# Designing a minibinder for a DUF2911 domain-containing protein

The target is a DUF2911 domain-containing protein from Bacteroidota.

Target sequence: MKTLQLLRHVAFGLATTFVASAAFAQATPATPATPAAPAQATKPSPAATATGKIGTTDVTVNYSSPGVKGRKIFGGLEPYGKVWRAGANEATTVEFSKAVTVEGKPLAAGKYGFFLIPTEKQWTVIFNKVSNQWGAFKYDEKQDALRVLVTPRKTATPTERLVYEVTPKGLVMRWENIELPVAIK

Starting binder: SQEEVNNIFFNLGKALITGDKKIIKKAAKEIASKIKDKKIAKEVLKSLKEPAKSIELKEKGYYYDEFDDFPKEELKEIVKFFEKHVKEL

Modelled complex:
Amino acid sequence: MKTLQLLRHVAFGLATTFVASAAFAQATPATPATPAAPAQATKPSPAATATGKIGTTDVTVNYSSPGVKGRKIFGGLEPYGKVWRAGANEATTVEFSKAVTVEGKPLAAGKYGFFLIPTEKQWTVIFNKVSNQWGAFKYDEKQDALRVLVTPRKTATPTERLVYEVTPKGLVMRWENIELPVAIK
Amino acid sequence: SQEEVNNIFFNLGKALITGDKKIIKKAAKEIASKIKDKKIAKEVLKSLKEPAKSIELKEKGYYYDEFDDFPKEELKEIVKFFEKHVKEL
């Protein structure tokens, strides 16, 4: 009779080891889309938000997420050397709750229009004082608060939908075969 | 002022992105009624024509800015509405 209780305690110990395996399964599920209005889920370039902390600074990225849809994006739809709103529809915005350092250069707290100039090598990353724009045809470089150069990484697996991620080390954009890591402290 | 034109156009774009015909029409009427300066009205009209041109270029297979969520027919109607408003100022 005491041997049966001992087997239950051993099985409980094995269940504890089993919990470590469950943590591995959590790494693979696709992040469920926040249930927004159903109309946004069916749009060609749905609105999206990425949030995170860099140190004590809250960072918020608001953008519209276009798809590749079998097109050539960089050097095609988005020509090299031409300013791009880094998204679709409205210009992408990046908001910092506190002053930051971007690629070693200071940037005050605030909300910025986020623009990129793609090239075959280093991309220009732009934080513009005018955060409320549609497209890039009203972009005015005189309103730039900061410009930095960033070397993108090429990815073997394409990213179909443009996505931003806020990490402890900065901001990452992924689209097509490009990953653009912007260092922010 | 260019800032005023930018804010007006941004608000029209927010209505357009809804895709709702009634919301778009109401917003266009309310916004136009507040524009008394013919020069500002002309600049707002010029701004509305850019996404309309992008949609036309896309249909022809040329380079275009991505305005895929702007409803084509409602945008054309707003362009015509603002053309009339400019003439009446």

All structures and effects on binding here are a computational model's best guesses, and none has been measured.

## The helices and the loop

Q: Binder edits Q2→D/N6→S/N7→R/F10→S: keep or toss, binding-wise?

A: Toss; predicted binding worsens greatly. In the starting binder's first helix, F10 rests against target N132, Q133 and W134, and N7 hydrogen-bonds to target N132, while Q2 and N6 only graze the surface. The variant cannot be placed reliably. Shrinking a well-packed ring to serine is a plausible cause, though the four edits cannot be separated.

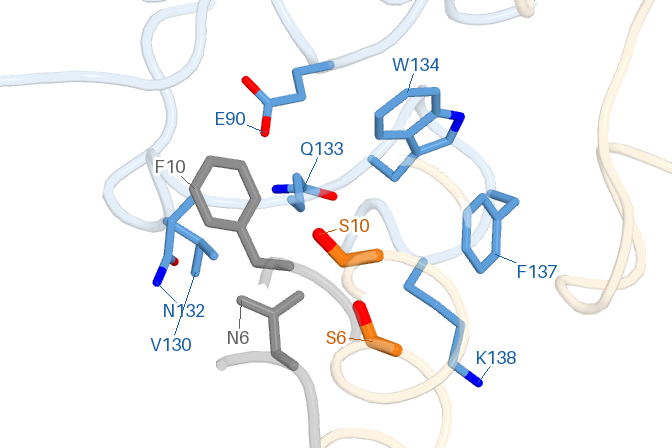
F10→S and N6→S near target N132, Q133 and W134, with old side chains gray, new ones orange and target residues blue. The close-ups each come from a single predicted structure, whose polar contacts are dashed; the text counts only contacts that most of the models share.

Q: Would you kindly tell me whether N7→K/E50→V is predicted to improve on the best design so far?

A: No, it is a predicted step backward. The edits replace the binder's hydrogen-bonding partner for target N132 and a third-helix glutamate that lies against target F137. Valine has less reach than glutamate, but without a dependable pose the cause stays open.

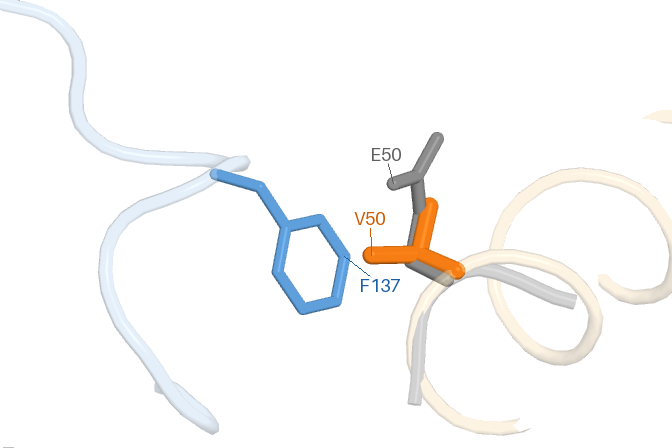
E50→V beside target F137, with the variant laid onto the earlier pose.

Q: What happens to binding if we go with N6→Y/Y63→V/E66→T/D69→W?

A: It is predicted to get much weaker. In the binder's loop, E66 forms a salt bridge with target R71, and D69 hydrogen-bonds to target N89 and the backbone of S45. Threonine lacks the charge, and tryptophan cannot accept hydrogen bonds as aspartate does. Either loss may matter, but the new contacts are uncertain.

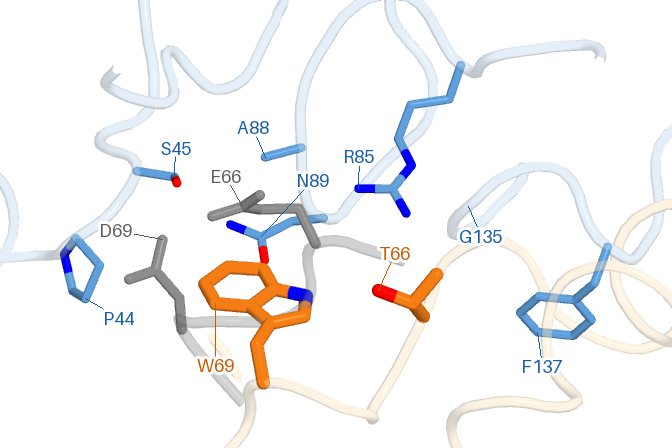
D69→W and E66→T overlaid on the earlier pose, near target S45, R85 and N89.

Q: F9→Y/E50→S/E66→R/D68→L: keep or toss?

A: Toss; modelled binding falls sharply. Before the edits, binder F9 and E50 both touch target F137, and binder D68 touches target P44. Afterward, no clear binding position emerges. One suspect is the charge reversal at binder position 66, which would put a positive side chain beside target R71.

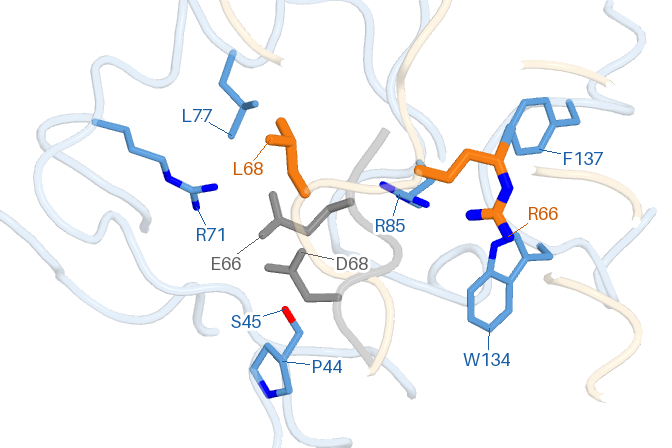
E66→R and D68→L with target P44, R71 and R85.

Q: Is F9→Y/E50→R/F67→R/D69→A predicted to be an improvement on the best design so far?

A: No, the prediction is a large step backward. Binder F67 starts out against target N89, W134, G135 and F137. Arginine would bring charge to that partly aromatic patch, while alanine removes the hydrogen-bonding side chain of binder D69. These are only possible causes, since the variant's placement is unreliable.

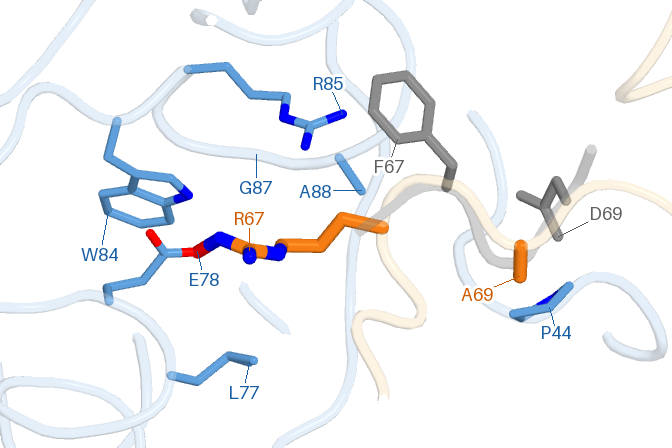
F67→R and D69→A with target P44, E78 and R85.

Q: What happens to binding with F10→Y/S47→I/F67→S/D69→N?

A: It is expected to weaken greatly. Binder S47 hydrogen-bonds to target K138, which an isoleucine side chain cannot do. The binder also loses the F67 ring and the D69 charge, and adds a hydroxyl to the ring facing target N132, Q133 and W134. There is no trustworthy pose to show which change matters.

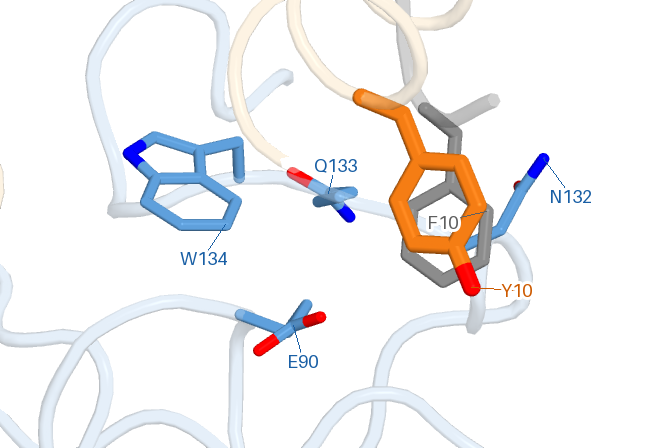
F10→Y with target E90, N132, Q133 and W134.

Q: G13→P/E66→R/F67→Q/F70→L: keep or toss, binding-wise?

A: Toss; computed binding is far worse. Binder F67 and F70 lean on target W134, and binder G13 skims it. Proline at position 13 could distort the first helix, and the acidic partner of target R71 again turns positive. Both explanations are inferences, as the variant finds no settled position.

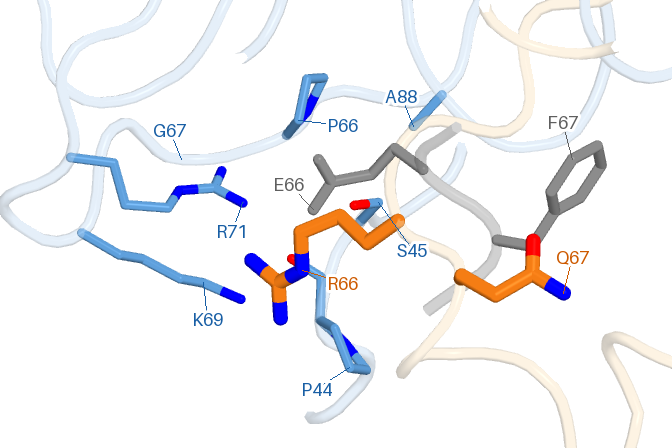
E66→R and F67→Q overlaid on the earlier pose, near target P66, K69 and R71.

Q: Could you let me know whether F9→N/P51→N/E66→R/F67→N is predicted to beat the best design so far?

A: No, predicted binding takes a step backward. The binder shifts, and its new N67 hydrogen-bonds to target E78 and, through its backbone, to target R85 and N89. However, binder N9, N51 and R66 barely reach the target, and binder F10 loses target W134. The new polar contacts apparently fail to repay the lost aromatic packing and the lost salt bridge to target R71.

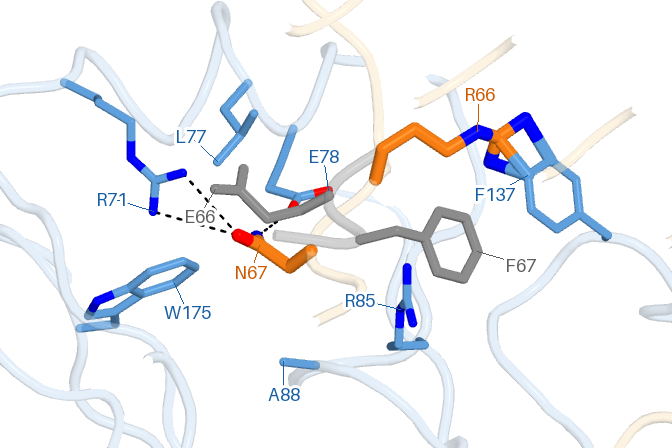
F67→N and E66→R near target R71, E78 and R85, with the old binder laid onto the new pose.

Q: What happens to binding if we choose F9→L/G13→L/Y64→P/D69→K?

A: It drops steeply in the prediction. Binder Y64 hydrogen-bonds to target R71 and touches target L77, and proline removes both its hydroxyl and its aromatic ring. Lysine is also a poor substitute for binder D69 as a hydrogen-bond acceptor at target S45. The new arrangement is too uncertain to single out an edit.

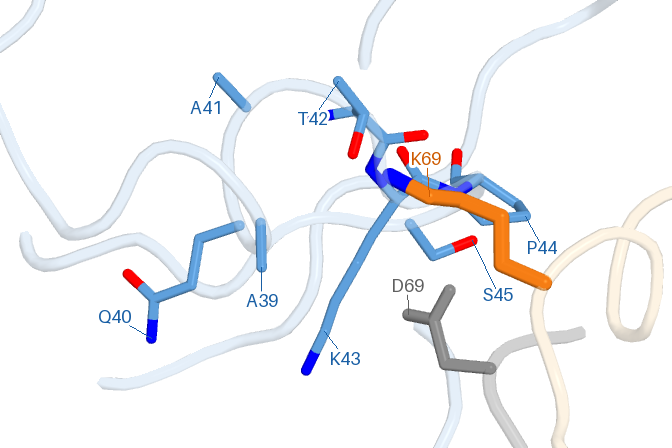
D69→K overlaid on the earlier pose, near target K43, P44 and S45.

## Around target R71, L77 and R85

Q: D65→G/E66→P: keep or toss?

A: Toss; predicted binding worsens. Binder G65 gains a backbone hydrogen bond with target L77, and the new proline keeps the glutamate's packing against target P66 and A88. Yet target R71 loses both its salt bridge to binder E66 and its hydrogen bond to binder Y64. This suggests that packing alone cannot replace those polar partners.

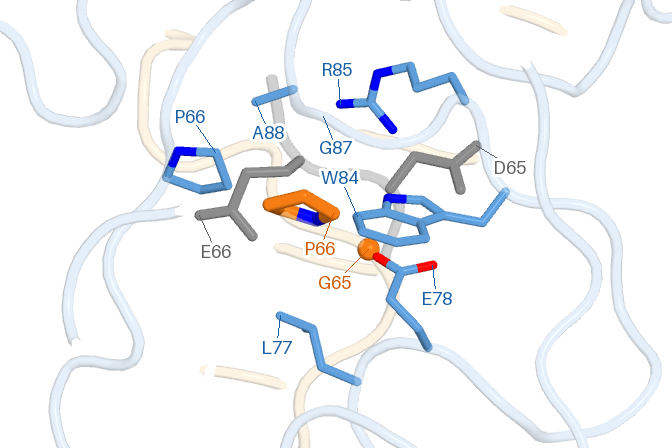
E66→P and D65→G with target P66, L77, R85 and A88.

Q: Would you tell me whether S54→D/Y63→Q is predicted to improve on the best design so far?

A: Yes, it is a large predicted improvement, and both edits carry forward. Binder Y63 lies against target G76 and L77, whereas Q63 only brushes target R71 and L77. Binder position 54 has no lasting contact before or after, so the edited residues' contacts do not explain the gain.

The pose shifts, however. Binder V5 and N6 now meet target K138, and binder F10 reaches target E90, while hydrogen bonds from the first helix to target N132 and W134 disappear. The benefit may come from this repositioning.

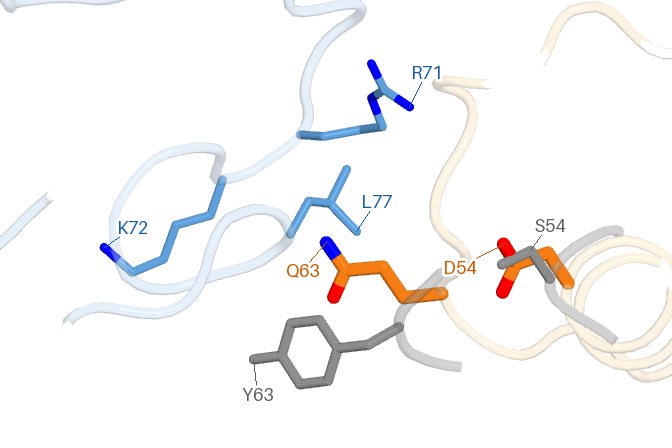
Y63→Q and S54→D with target R71, K72 and L77, the old binder laid onto the new pose.

Q: What happens to binding if we go with F9→A/F10→Y/I17→A/D68→E?

A: It is predicted to become far weaker. Binder F9 and I17 both cover target W134, and alanines offer much less hydrophobic surface. Binder D68 now forms a salt bridge with target R85 and a hydrogen bond with target W134, a geometry that the longer glutamate may not fit. No reliable pose is available to confirm this.

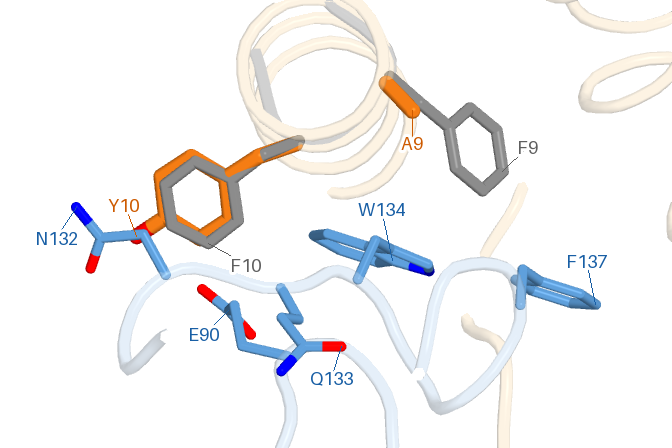
F10→Y and F9→A overlaid on the earlier pose, near target E90, W134 and F137.

Q: F10→Y/I17→A/F67→N/D68→E: keep or toss, binding-wise?

A: Toss; modelled binding is much worse. Binder Y10 and A17 retain their predecessors' partners, but the pose shifts and the loop's contacts change. Binder N67 hydrogen-bonds to target R85 and W134 in place of F67's packing and backbone bonds. Binder E68 leaves target R85 for target K69 and R71, while binder E66 loses those two salt bridges and lands beside target E78. Repulsion between these two glutamates may contribute.

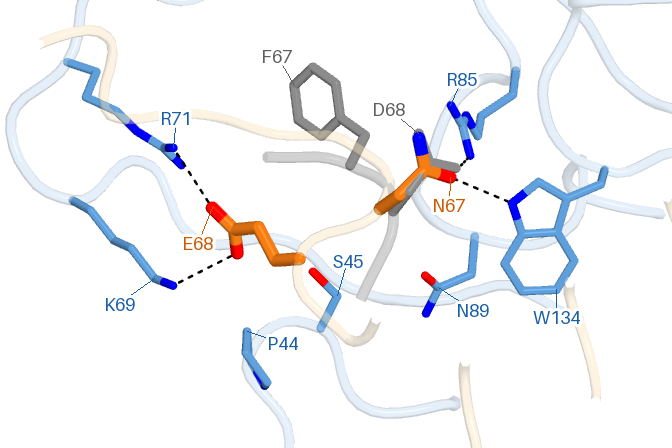
F67→N and D68→E with target K69, R71, R85 and W134.

## Around target E90, W134 and K138

Q: Is Q2→N/S47→T/Y64→R/F67→P predicted to be an improvement on the best design so far?

A: Yes, predicted binding improves greatly, and all four edits carry forward. Where binder Q2 only grazes target K138, N2 packs against it and hydrogen-bonds to both its side chain and backbone. Binder T47 gives up serine's hydrogen bond to that lysine, R64 stays peripheral, and P67 keeps none of F67's contacts.

As the pose shifts, binder Q63 gains a hydrogen bond to target R71 and binder D65 a salt bridge to target R85, though binder E66 loses target K69. Proline may stiffen the loop in a useful shape, but no edit can be credited alone.

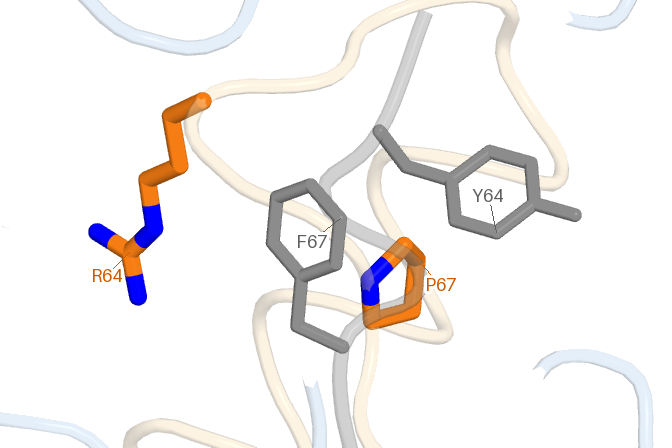
F67→P and Y64→R, with the old binder laid onto the new pose and no target residue close enough to draw.

Q: What happens to binding with F10→Y/N11→V?

A: It is predicted to get weaker. Binder F10 touches target E90, N132, Q133 and W134, whereas Y10 keeps only N132 and Q133. Binder position 11 makes no steady contact in either form. The added hydroxyl may unsettle the ring's fit, although valine, which is less suited to helices than to strands, could act indirectly.

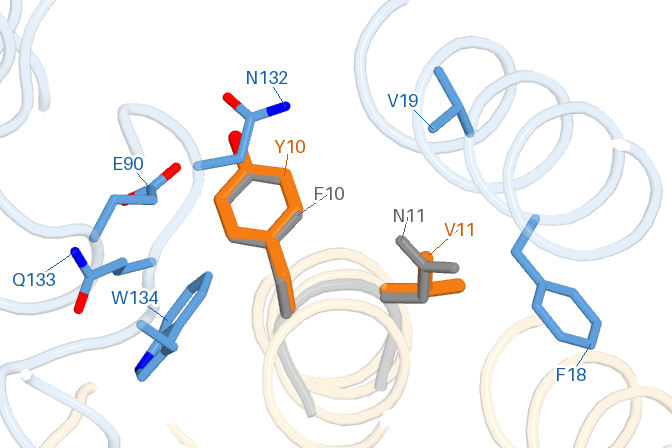
F10→Y and N11→V near target E90, N132 and W134, with the old binder laid onto the new pose.

Q: N6→D/N7→D: keep or toss?

A: Toss; expected binding is far weaker. Binder D7 gains a hydrogen bond to target N132, but D6 loses the one N6 makes to that residue's backbone, perhaps because aspartate lacks an amide donor. Target K138 also loses its hydrogen bonds with binder N2 and its packing with binder V5. Adding negative charge near a lysine does not seem to make up for these specific contacts.

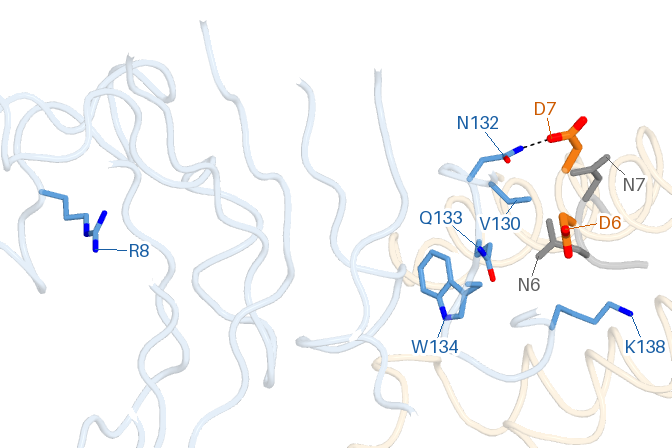
N6→D and N7→D with target N132, Q133 and K138.

## The whole interface

The best design overall comes from trial 14. It carries Q2→N/S47→T/S54→D/Y63→Q/Y64→R/F67→P and is predicted to bind far better than the start.

Final binder: SNEEVNNIFFNLGKALITGDKKIIKKAAKEIASKIKDKKIAKEVLKTLKEPAKDIELKEKGYQRDEPDDFPKEELKEIVKFFEKHVKEL

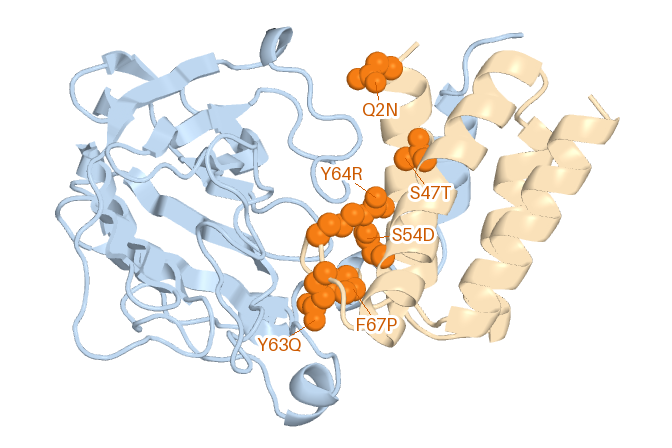
The final complex, with the target pale blue, the binder pale orange and side chains that differ from the start as orange spheres.

The predictions favor a hydrophobic cover over target W134, supplied by binder F9, F10, I17 and F70, with F9 and E50 also meeting target F137. At target K138, they favor small neutral amides at binder positions 2 and 6, supported by packing from V5 and a salt bridge from E43. Binder K14 adds a positive partner for target E90.

In the binder's loop, they favor precisely placed acids and amides: Q63 and E66 for target R71, D65 and D68 for target R85, and D69 for target S45 and N89. Binder positions 63, 64 and 67 need not be aromatic.

The predictions argue against shrinking binder F9 or I17, replacing F10 even with tyrosine, making positions 6 and 7 both acidic, or substituting E66, D68 or D69. Because every trial combines edits, these are patterns across variants, and the effect of any single edit remains untested.